Biochemist: A methionine on one of the target's helices has several binder residues gathered around it. The target is an HTH luxR-type domain-containing protein from an Acidobacteriota bacterium, and the binder is a nanobody, numbered sequentially rather than by an antibody scheme.

Target: MQASRQLGHTSVGDGRGPKMGNTSRHIDLTPRERDVVRGVVAGWKNRQMAQEFGLTEQAVKNVLSNVYHKCHVRNRLELAMFAMRHHLVPD

Starting nanobody: EVQLVESGGGLVQAGGSLRLSCVASGITISGHLLAWYRQPPGNERDWVATIYEGSKIYADSVKGRFTVSRDNAKNTLYLQMNSLEPEDTATYYCWDLQTQIWGQGTLVTVSS

This is the structural model for those sequences.
């Protein structure tokens, strides 16, 4: 019999808090993807995000597509609500 | 028939405070994602703050000075603006994600 719940859980990291710090859903967003999500909740258009982040508009669209997939949302409106509800963009 | 109507704008000296209101009619805003934007004279419309359920986020330029809130019983979105600076001079608009409707705006002028 083993204490596998704790050992298998995170024996090394059991004393460490999660990097996200709260009960938000763990969506593995890259720093770029997080920037784009912030732009979405800020109501920025793709051109605005491209300009601000040093990307092309097509690159912004590609990042959004990946984020939609990761978050299981279908569009920009669903992403905005999902991101706010799950605190994907901390203050 | 759905309308958002901003009010509370005016002339204020730097360092002063104003509270803006956005009253909705034709819909109930409870559960909606709502935002404030502002358009400085001769410039593009800029995001200010967003509120959805219990979550609020702010543009860096207003964080710590502005507070967004809502009163569902009055069907109203608020923006409390403190420590106003001349750079805050703009027409302020509210926006509702679900209906994608904008208000007509209320002018805030901050004099030095």
């Amino acid at each position: 019999m083993q204490a596998s719940r704790q050992l298998g859980h995170t024996s090394v990291g059991d004393g460490r808090g999660p990097k996200m710090g709260n009960t938000s859903r763990h969506i593995d967003l890259t720093p770029r993807e997080r920037d784009v999500v912030r732009g979405v909740v800020a109501g920025w258009k793709n051109r605005q995000m491209a300009q601000e982040f040093g990307l092309t508009e097509q690159a912004v669209k590609n990042v959004l597509s990946n984020v939609y997939h990761k978050c299981h949302v279908r569009n920009r409106l669903e992403l905005a609500m999902f991101a706010m509800r799950h605190h994907l963009v901390p203050d | 028939e759905v309308q958002l109507v901003e009010s509370g704008g005016g002339l204020v000296q730097a360092g002063g405070s104003l509270r803006l209101s956005c009253v909705a009619s034709g819909i109930t805003i409870s559960g909606h994602l709502l935002a404030w934007y502002r358009q400085p004279p001769g410039n593009e419309r800029d995001w200010v703050a967003t509120i959805y359920e219990g979550s609020k986020i702010y543009a860096d330029s207003v964080k710590g000075r502005f507070t967004v809130s809502r009163d569902n019983a009055k069907n109203t979105l608020y923006l409390q603006m403190n420590s106003l600076e001349p750079e805050d001079t703009a027409t302020y608009y509210c926006w509702d994600l679900q209906t994608q409707i904008w208000g007509q705006g209320t002018l805030v002028t901050v004099s030095s």

Structural biologist: That is target Met84, which lies against the nanobody's CDR2 loop. Every structure and verdict here comes from prediction, with no measured affinity behind it.

Biochemist: In CDR2, Tyr52 touches target Met81 and Met84 and hydrogen-bonds to Arg85, which also pairs with binder Glu53. Binder Ser55 bonds to Met84's backbone, while Lys56 only grazes the target. Does Y52W+E53D+S55N+K56T damage the interface?

Structural biologist: Yes, predicted binding suffers badly, and no reliable pose emerges. Tryptophan may crowd the methionines, or aspartate fall short of Arg85, but the changes can't be separated.

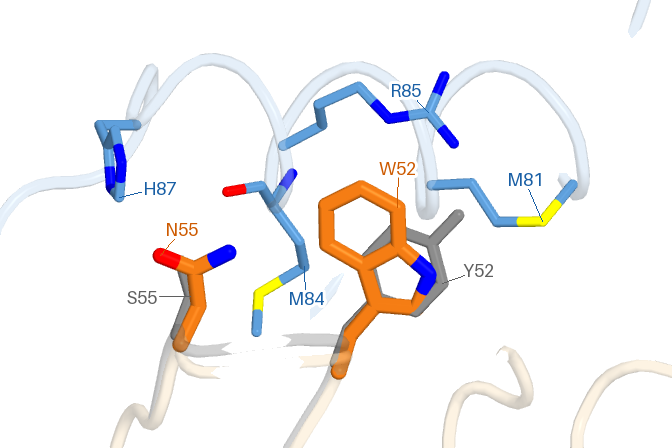
Y52W and S55N on the earlier pose, with old side chains gray, new ones orange, and target Met81, Met84, Arg85 and His87 blue. Throughout, dashed lines are the polar contacts of just the one model drawn; the text follows the consensus of the predictions, so the two can differ.

Biochemist: Binder Tyr58 hydrogen-bonds through its backbone to target Arg38. Does Y58D cost us anything?

Structural biologist: Yes, much of the predicted binding is lost, with no dependable docking. A backbone bond doesn't explain that, though the new acid might repel target Asp91.

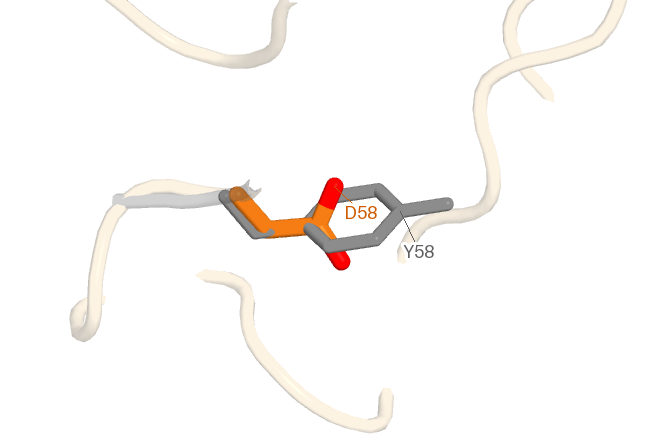
Y58D on the earlier pose, with no target residue near enough to draw.

Biochemist: Leu33 in CDR1 rests on target Ala80 and Met81. Thr50 in CDR2 bonds to target Val41's backbone and touches Met84, while binder Tyr52 and Glu53 hold Arg85. I only have budget for improvements. Does L33D+T50L+Y52W+E53Y qualify?

Structural biologist: It doesn't; computed binding drops sharply, leaving the placement uncertain. Putting charge against a nonpolar patch and removing a salt bridge could both contribute.

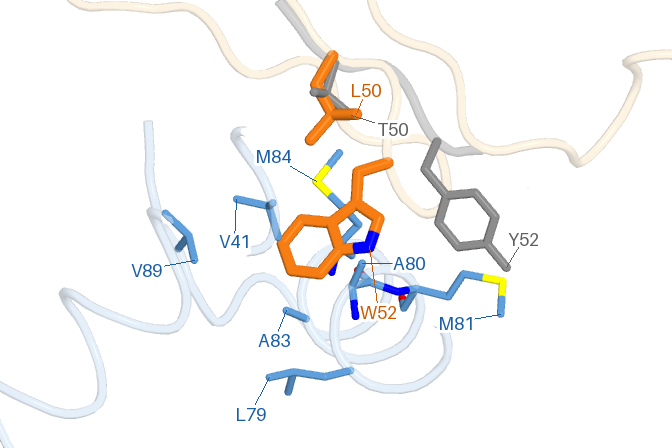
Y52W and T50L on the earlier pose, near target Val41, Ala80, Met81 and Met84.

Biochemist: Binder Ile57 touches target Val41 and joins Tyr52 and Ser55 around Met84, while Gln98 in CDR3 has no consistent partner. Does Y52F+S55T+I57V+Q98N harm the interface?

Structural biologist: No, binding is predicted to benefit, and this becomes the running best. Phe52 lies against target Met81, Met84 and Arg85, so the tyrosine hydroxyl seems dispensable. Thr55 keeps the backbone bond and adds target His87, Val57 retains Met84, and Asn98 reaches target Leu77. No single change can take the credit.

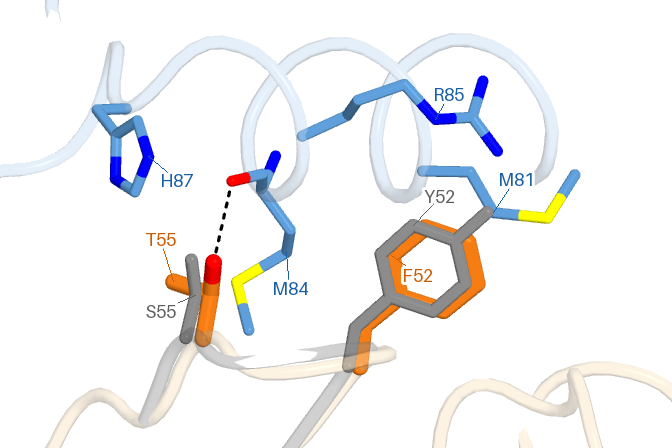
Y52F and S55T beside target Met81, Met84, Arg85 and His87.

Biochemist: Binder Leu33 and Phe52 share target Met81. Is there a cost to L33V+F52K?

Structural biologist: Yes, a large predicted loss, with no trustworthy pose. Valine has less reach and lysine replaces a flat ring with a charged chain, so the methionines may be poorly covered.

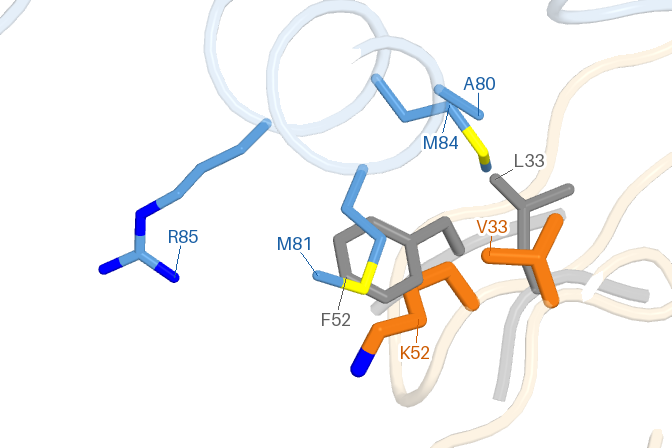
L33V and F52K with target Ala80, Met81, Met84 and Arg85.

Biochemist: Leu97 in CDR3 now only brushes target Gly43 and Leu77. Does L97F earn a place in my budget?

Structural biologist: It does; modelled binding goes up, and we carry it forward. Phe97 meets target Val41, Gly43 and Ala80. Glycine and alanine leave room on a surface, which the ring probably fills better.

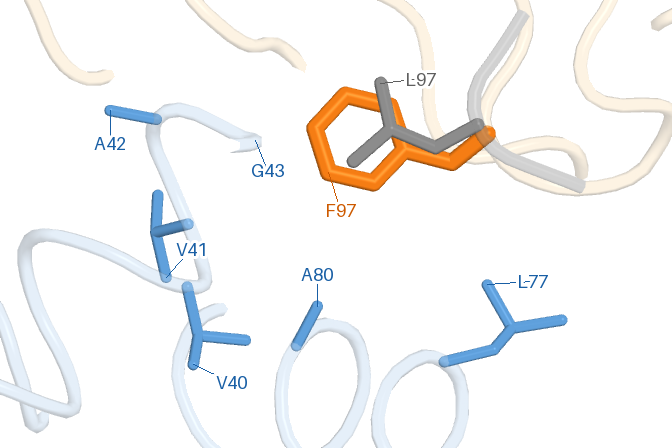
L97F among target Val41, Gly43, Leu77 and Ala80.

Biochemist: Binder Thr50 and Thr55 bond to the target backbone at Val41 and Met84, respectively. Does T50D+T55I do damage?

Structural biologist: Yes, binding is expected to suffer greatly, and the complex is uncertain. Neither new side chain normally donates a hydrogen bond, and burying aspartate may be especially costly.

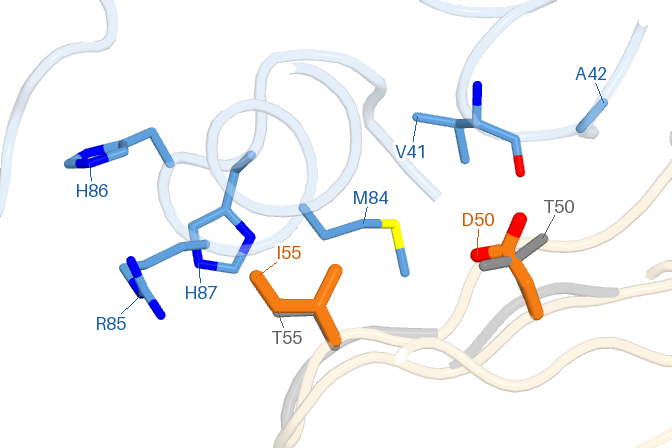
T50D and T55I on the earlier pose, near target Val41, Met84 and His87.

Biochemist: Binder Leu33 covers target Ala80 and Met81, and binder Glu53 pairs with Arg85. Do we give anything up with L33F+E53N?

Structural biologist: Yes, a great deal of predicted binding, along with any convincing pose. The ring may be too bulky, and neutral asparagine cannot form the salt bridge.

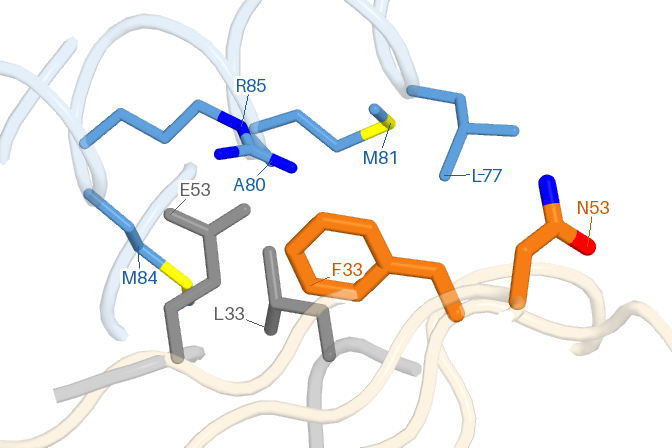
L33F and E53N with target Ala80, Met81 and Arg85.

Biochemist: On that same Ala80 and Met81 patch, does L33I qualify as an improvement?

Structural biologist: It doesn't; predicted binding is flat, so leucine stays. Ile33 keeps both contacts, suggesting that a similar-sized aliphatic group suffices. Binder Trp95 picks up target Gly43, which binder Phe97 trades for target Val40 and Arg76.

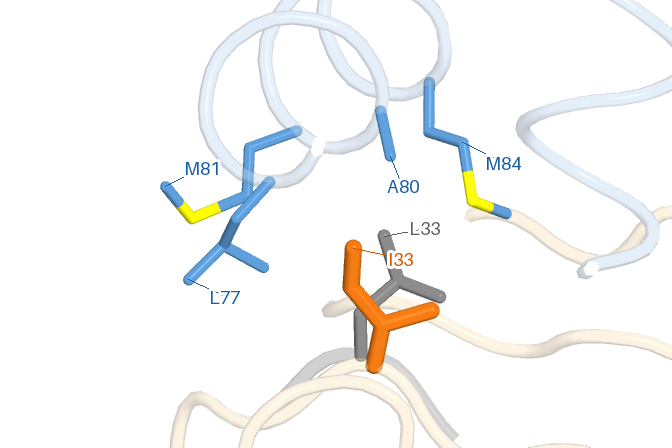
L33I beside target Leu77, Ala80, Met81 and Met84.

Biochemist: Binder Thr55 bonds to target Met84 and touches His87, while binder Tyr58 currently has no stable contact. Does T55K+Y58H hurt the interface?

Structural biologist: No, the prediction improves, making this the running best. Lys55 loses the hydrogen bond but still lies against Met84 and His87. His58 bonds through its backbone to target Arg38 and Asp91, and through its side chain to Asp91, plausibly securing that edge. Binder Val57 gains target Val41, although binder Lys63 comes near the like-charged Arg38.

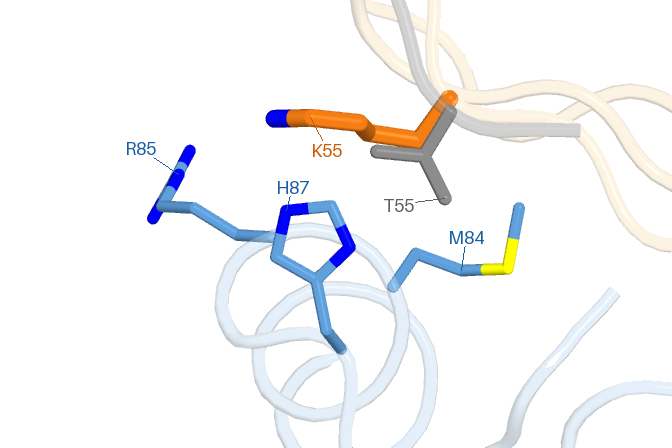
T55K beside target Met84, Arg85 and His87.

Biochemist: Given those bonds from His58, does reverting with H58Y alone cost anything?

Structural biologist: Yes, predicted binding falls. Tyr58 only skims Asp91, and binder Asp60 loses its salt bridge to Arg38. Val57's contact with Val41 goes too, though Lys63 gains a bond to Asp91's backbone. Histidine itself evidently helps, perhaps because its smaller polar ring fits beside the acid.

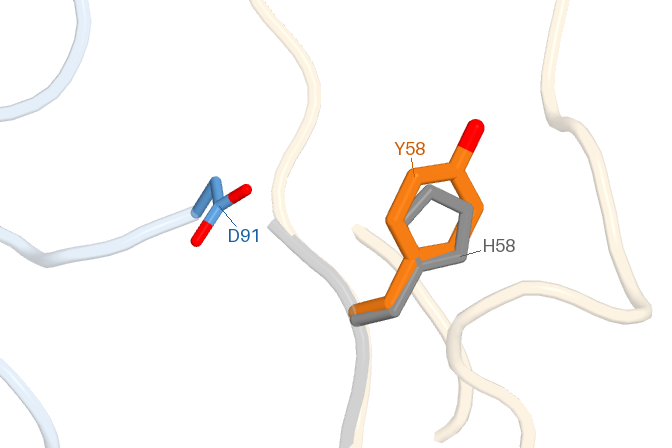
H58Y next to target Asp91.

Biochemist: Binder Thr50 and Val57 both sit against target Val41 and Met84. Is T50W+V57E worth funding?

Structural biologist: No; computed binding goes far down, with no credible arrangement. I suspect tryptophan overfills threonine's space, while glutamate brings charge to a greasy surface.

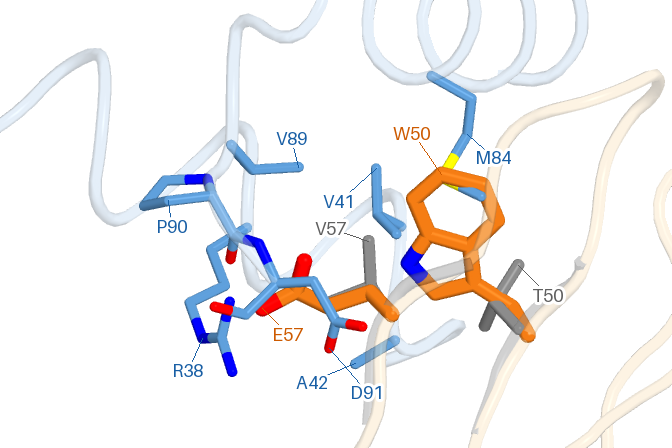
T50W and V57E on the earlier pose, near target Arg38, Val41, Met84 and Asp91.

Biochemist: Binder Phe97 now covers target Gly43, Leu77 and Ala80. Would F97E weaken the interface?

Structural biologist: Yes, severely in the prediction, and the nanobody has no clear placement. Glutamate would presumably shed water there without finding a compensating charge.

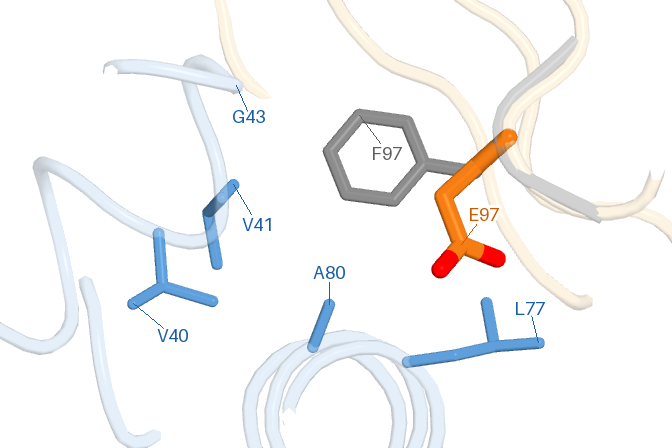
F97E on the earlier pose, among target Val41, Gly43, Leu77 and Ala80.

Biochemist: Binder Phe52 spans the target's Met81, Met84 and Arg85, and binder His58 holds Arg38 and Asp91. Do we pay for F52L+H58Y?

Structural biologist: Yes, modelled binding declines. Leu52 keeps all three partners, but Tyr58 hardly reaches Asp91. Since H58Y alone also loses ground, leucine may be tolerated, though it isn't tested separately.

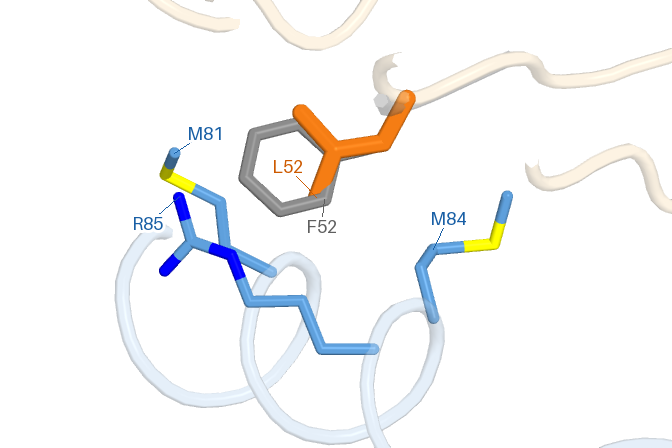
F52L against target Met81, Met84 and Arg85.

Biochemist: Binder Val57 contacts target Val41 and Met84, and binder Asn98 contacts Leu77. Does V57E+N98K make the budget?

Structural biologist: It doesn't; predicted binding falls steeply. Glu57 keeps both neighbours, but the pose shifts and Lys98 scarcely meets Leu77. Binder Thr50 loses its packing against Val41, Lys55 leaves His87, and His58 loses its bond to Arg38. Charge on the nonpolar patch is a plausible cause, but either change could matter.

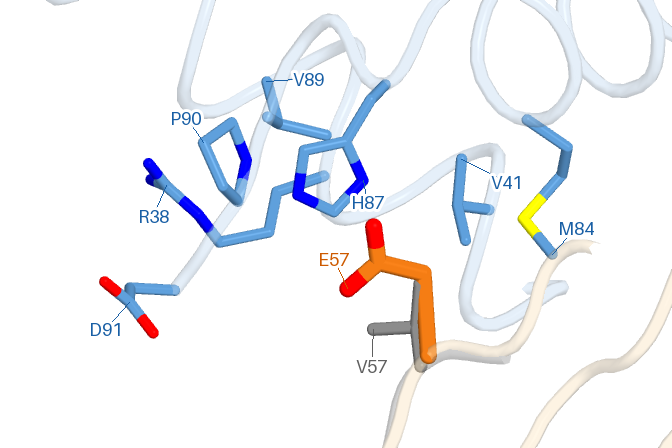
V57E among target Arg38, Val41, Met84 and His87.

Biochemist: Back at binder Leu33, against target Ala80 and Met81, is L33F damaging by itself?

Structural biologist: Yes, expected binding suffers heavily, with no reliable pose even though binder Glu53 is retained. With isoleucine tolerated, this looks like a limit on size or shape.

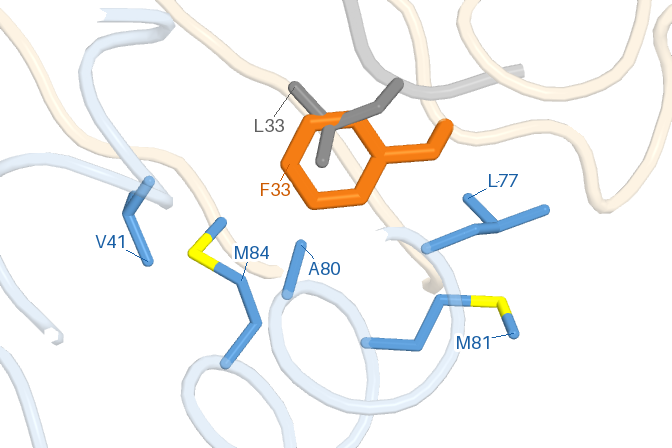
L33F near target Leu77, Ala80, Met81 and Met84.

Biochemist: Binder Thr50 and Phe52 press against target Met84, which binder Ile51 only grazes, and Phe97 covers the patch around target Gly43. Does T50G+I51P+F52W+F97W qualify?

Structural biologist: It doesn't; predicted binding is far lower and the docking unresolved. Glycine and proline could distort the strand entering CDR2, and the tryptophans may not fit, but the effects are entangled.

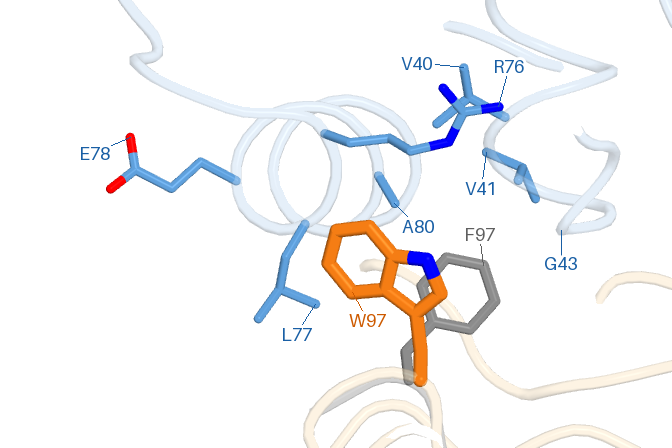
F97W on the earlier pose, near target Val41, Gly43, Leu77 and Ala80.

Biochemist: Which design comes out best overall?

Structural biologist: The one carrying Y52F+S55K+I57V+Y58H+L97F+Q98N. Its interface is confidently modelled, and its predicted binding is far better than the starting design's.

Final nanobody: EVQLVESGGGLVQAGGSLRLSCVASGITISGHLLAWYRQPPGNERDWVATIFEGKKVHADSVKGRFTVSRDNAKNTLYLQMNSLEPEDTATYYCWDFNTQIWGQGTLVTVSS

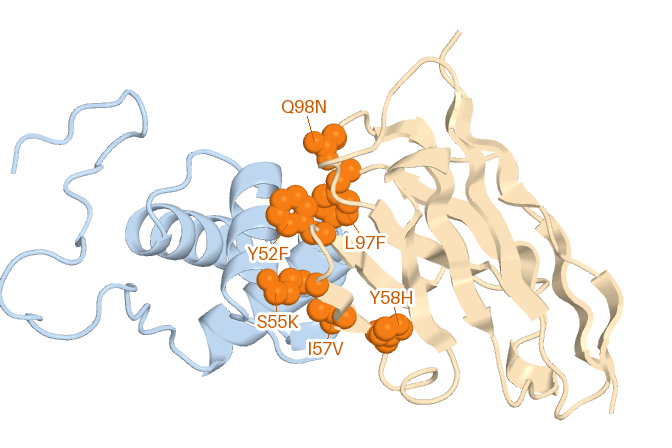
The whole final complex, with the target pale blue, the binder pale orange, and side chains that differ from the start as orange spheres.

Biochemist: So what does this target want from a binder?

Structural biologist: The predictions favor closely fitted nonpolar cover for target Val41, Ala80, Met81 and Met84. On the binder, that means leucine or isoleucine at 33, phenylalanine at 52 and 97, valine at 57, and a small hydrogen-bond donor, threonine, at 50. Position 55 accommodates serine, threonine or lysine.

Around that core, they favor binder His58 beside target Asp91. The best design also keeps salt bridges from binder Glu53 and Asp60 to target Arg85 and Arg38, respectively, and framework Tyr37 and Trp47 against target Ala42.

They argue most directly against phenylalanine at 33, glutamate at 97 and aspartate at 58, where tyrosine also trails histidine. Charge at 33, 50, 52 or 57 and tryptophan at 50, 52 or 97 look unfavorable too, though that evidence comes only from combined changes.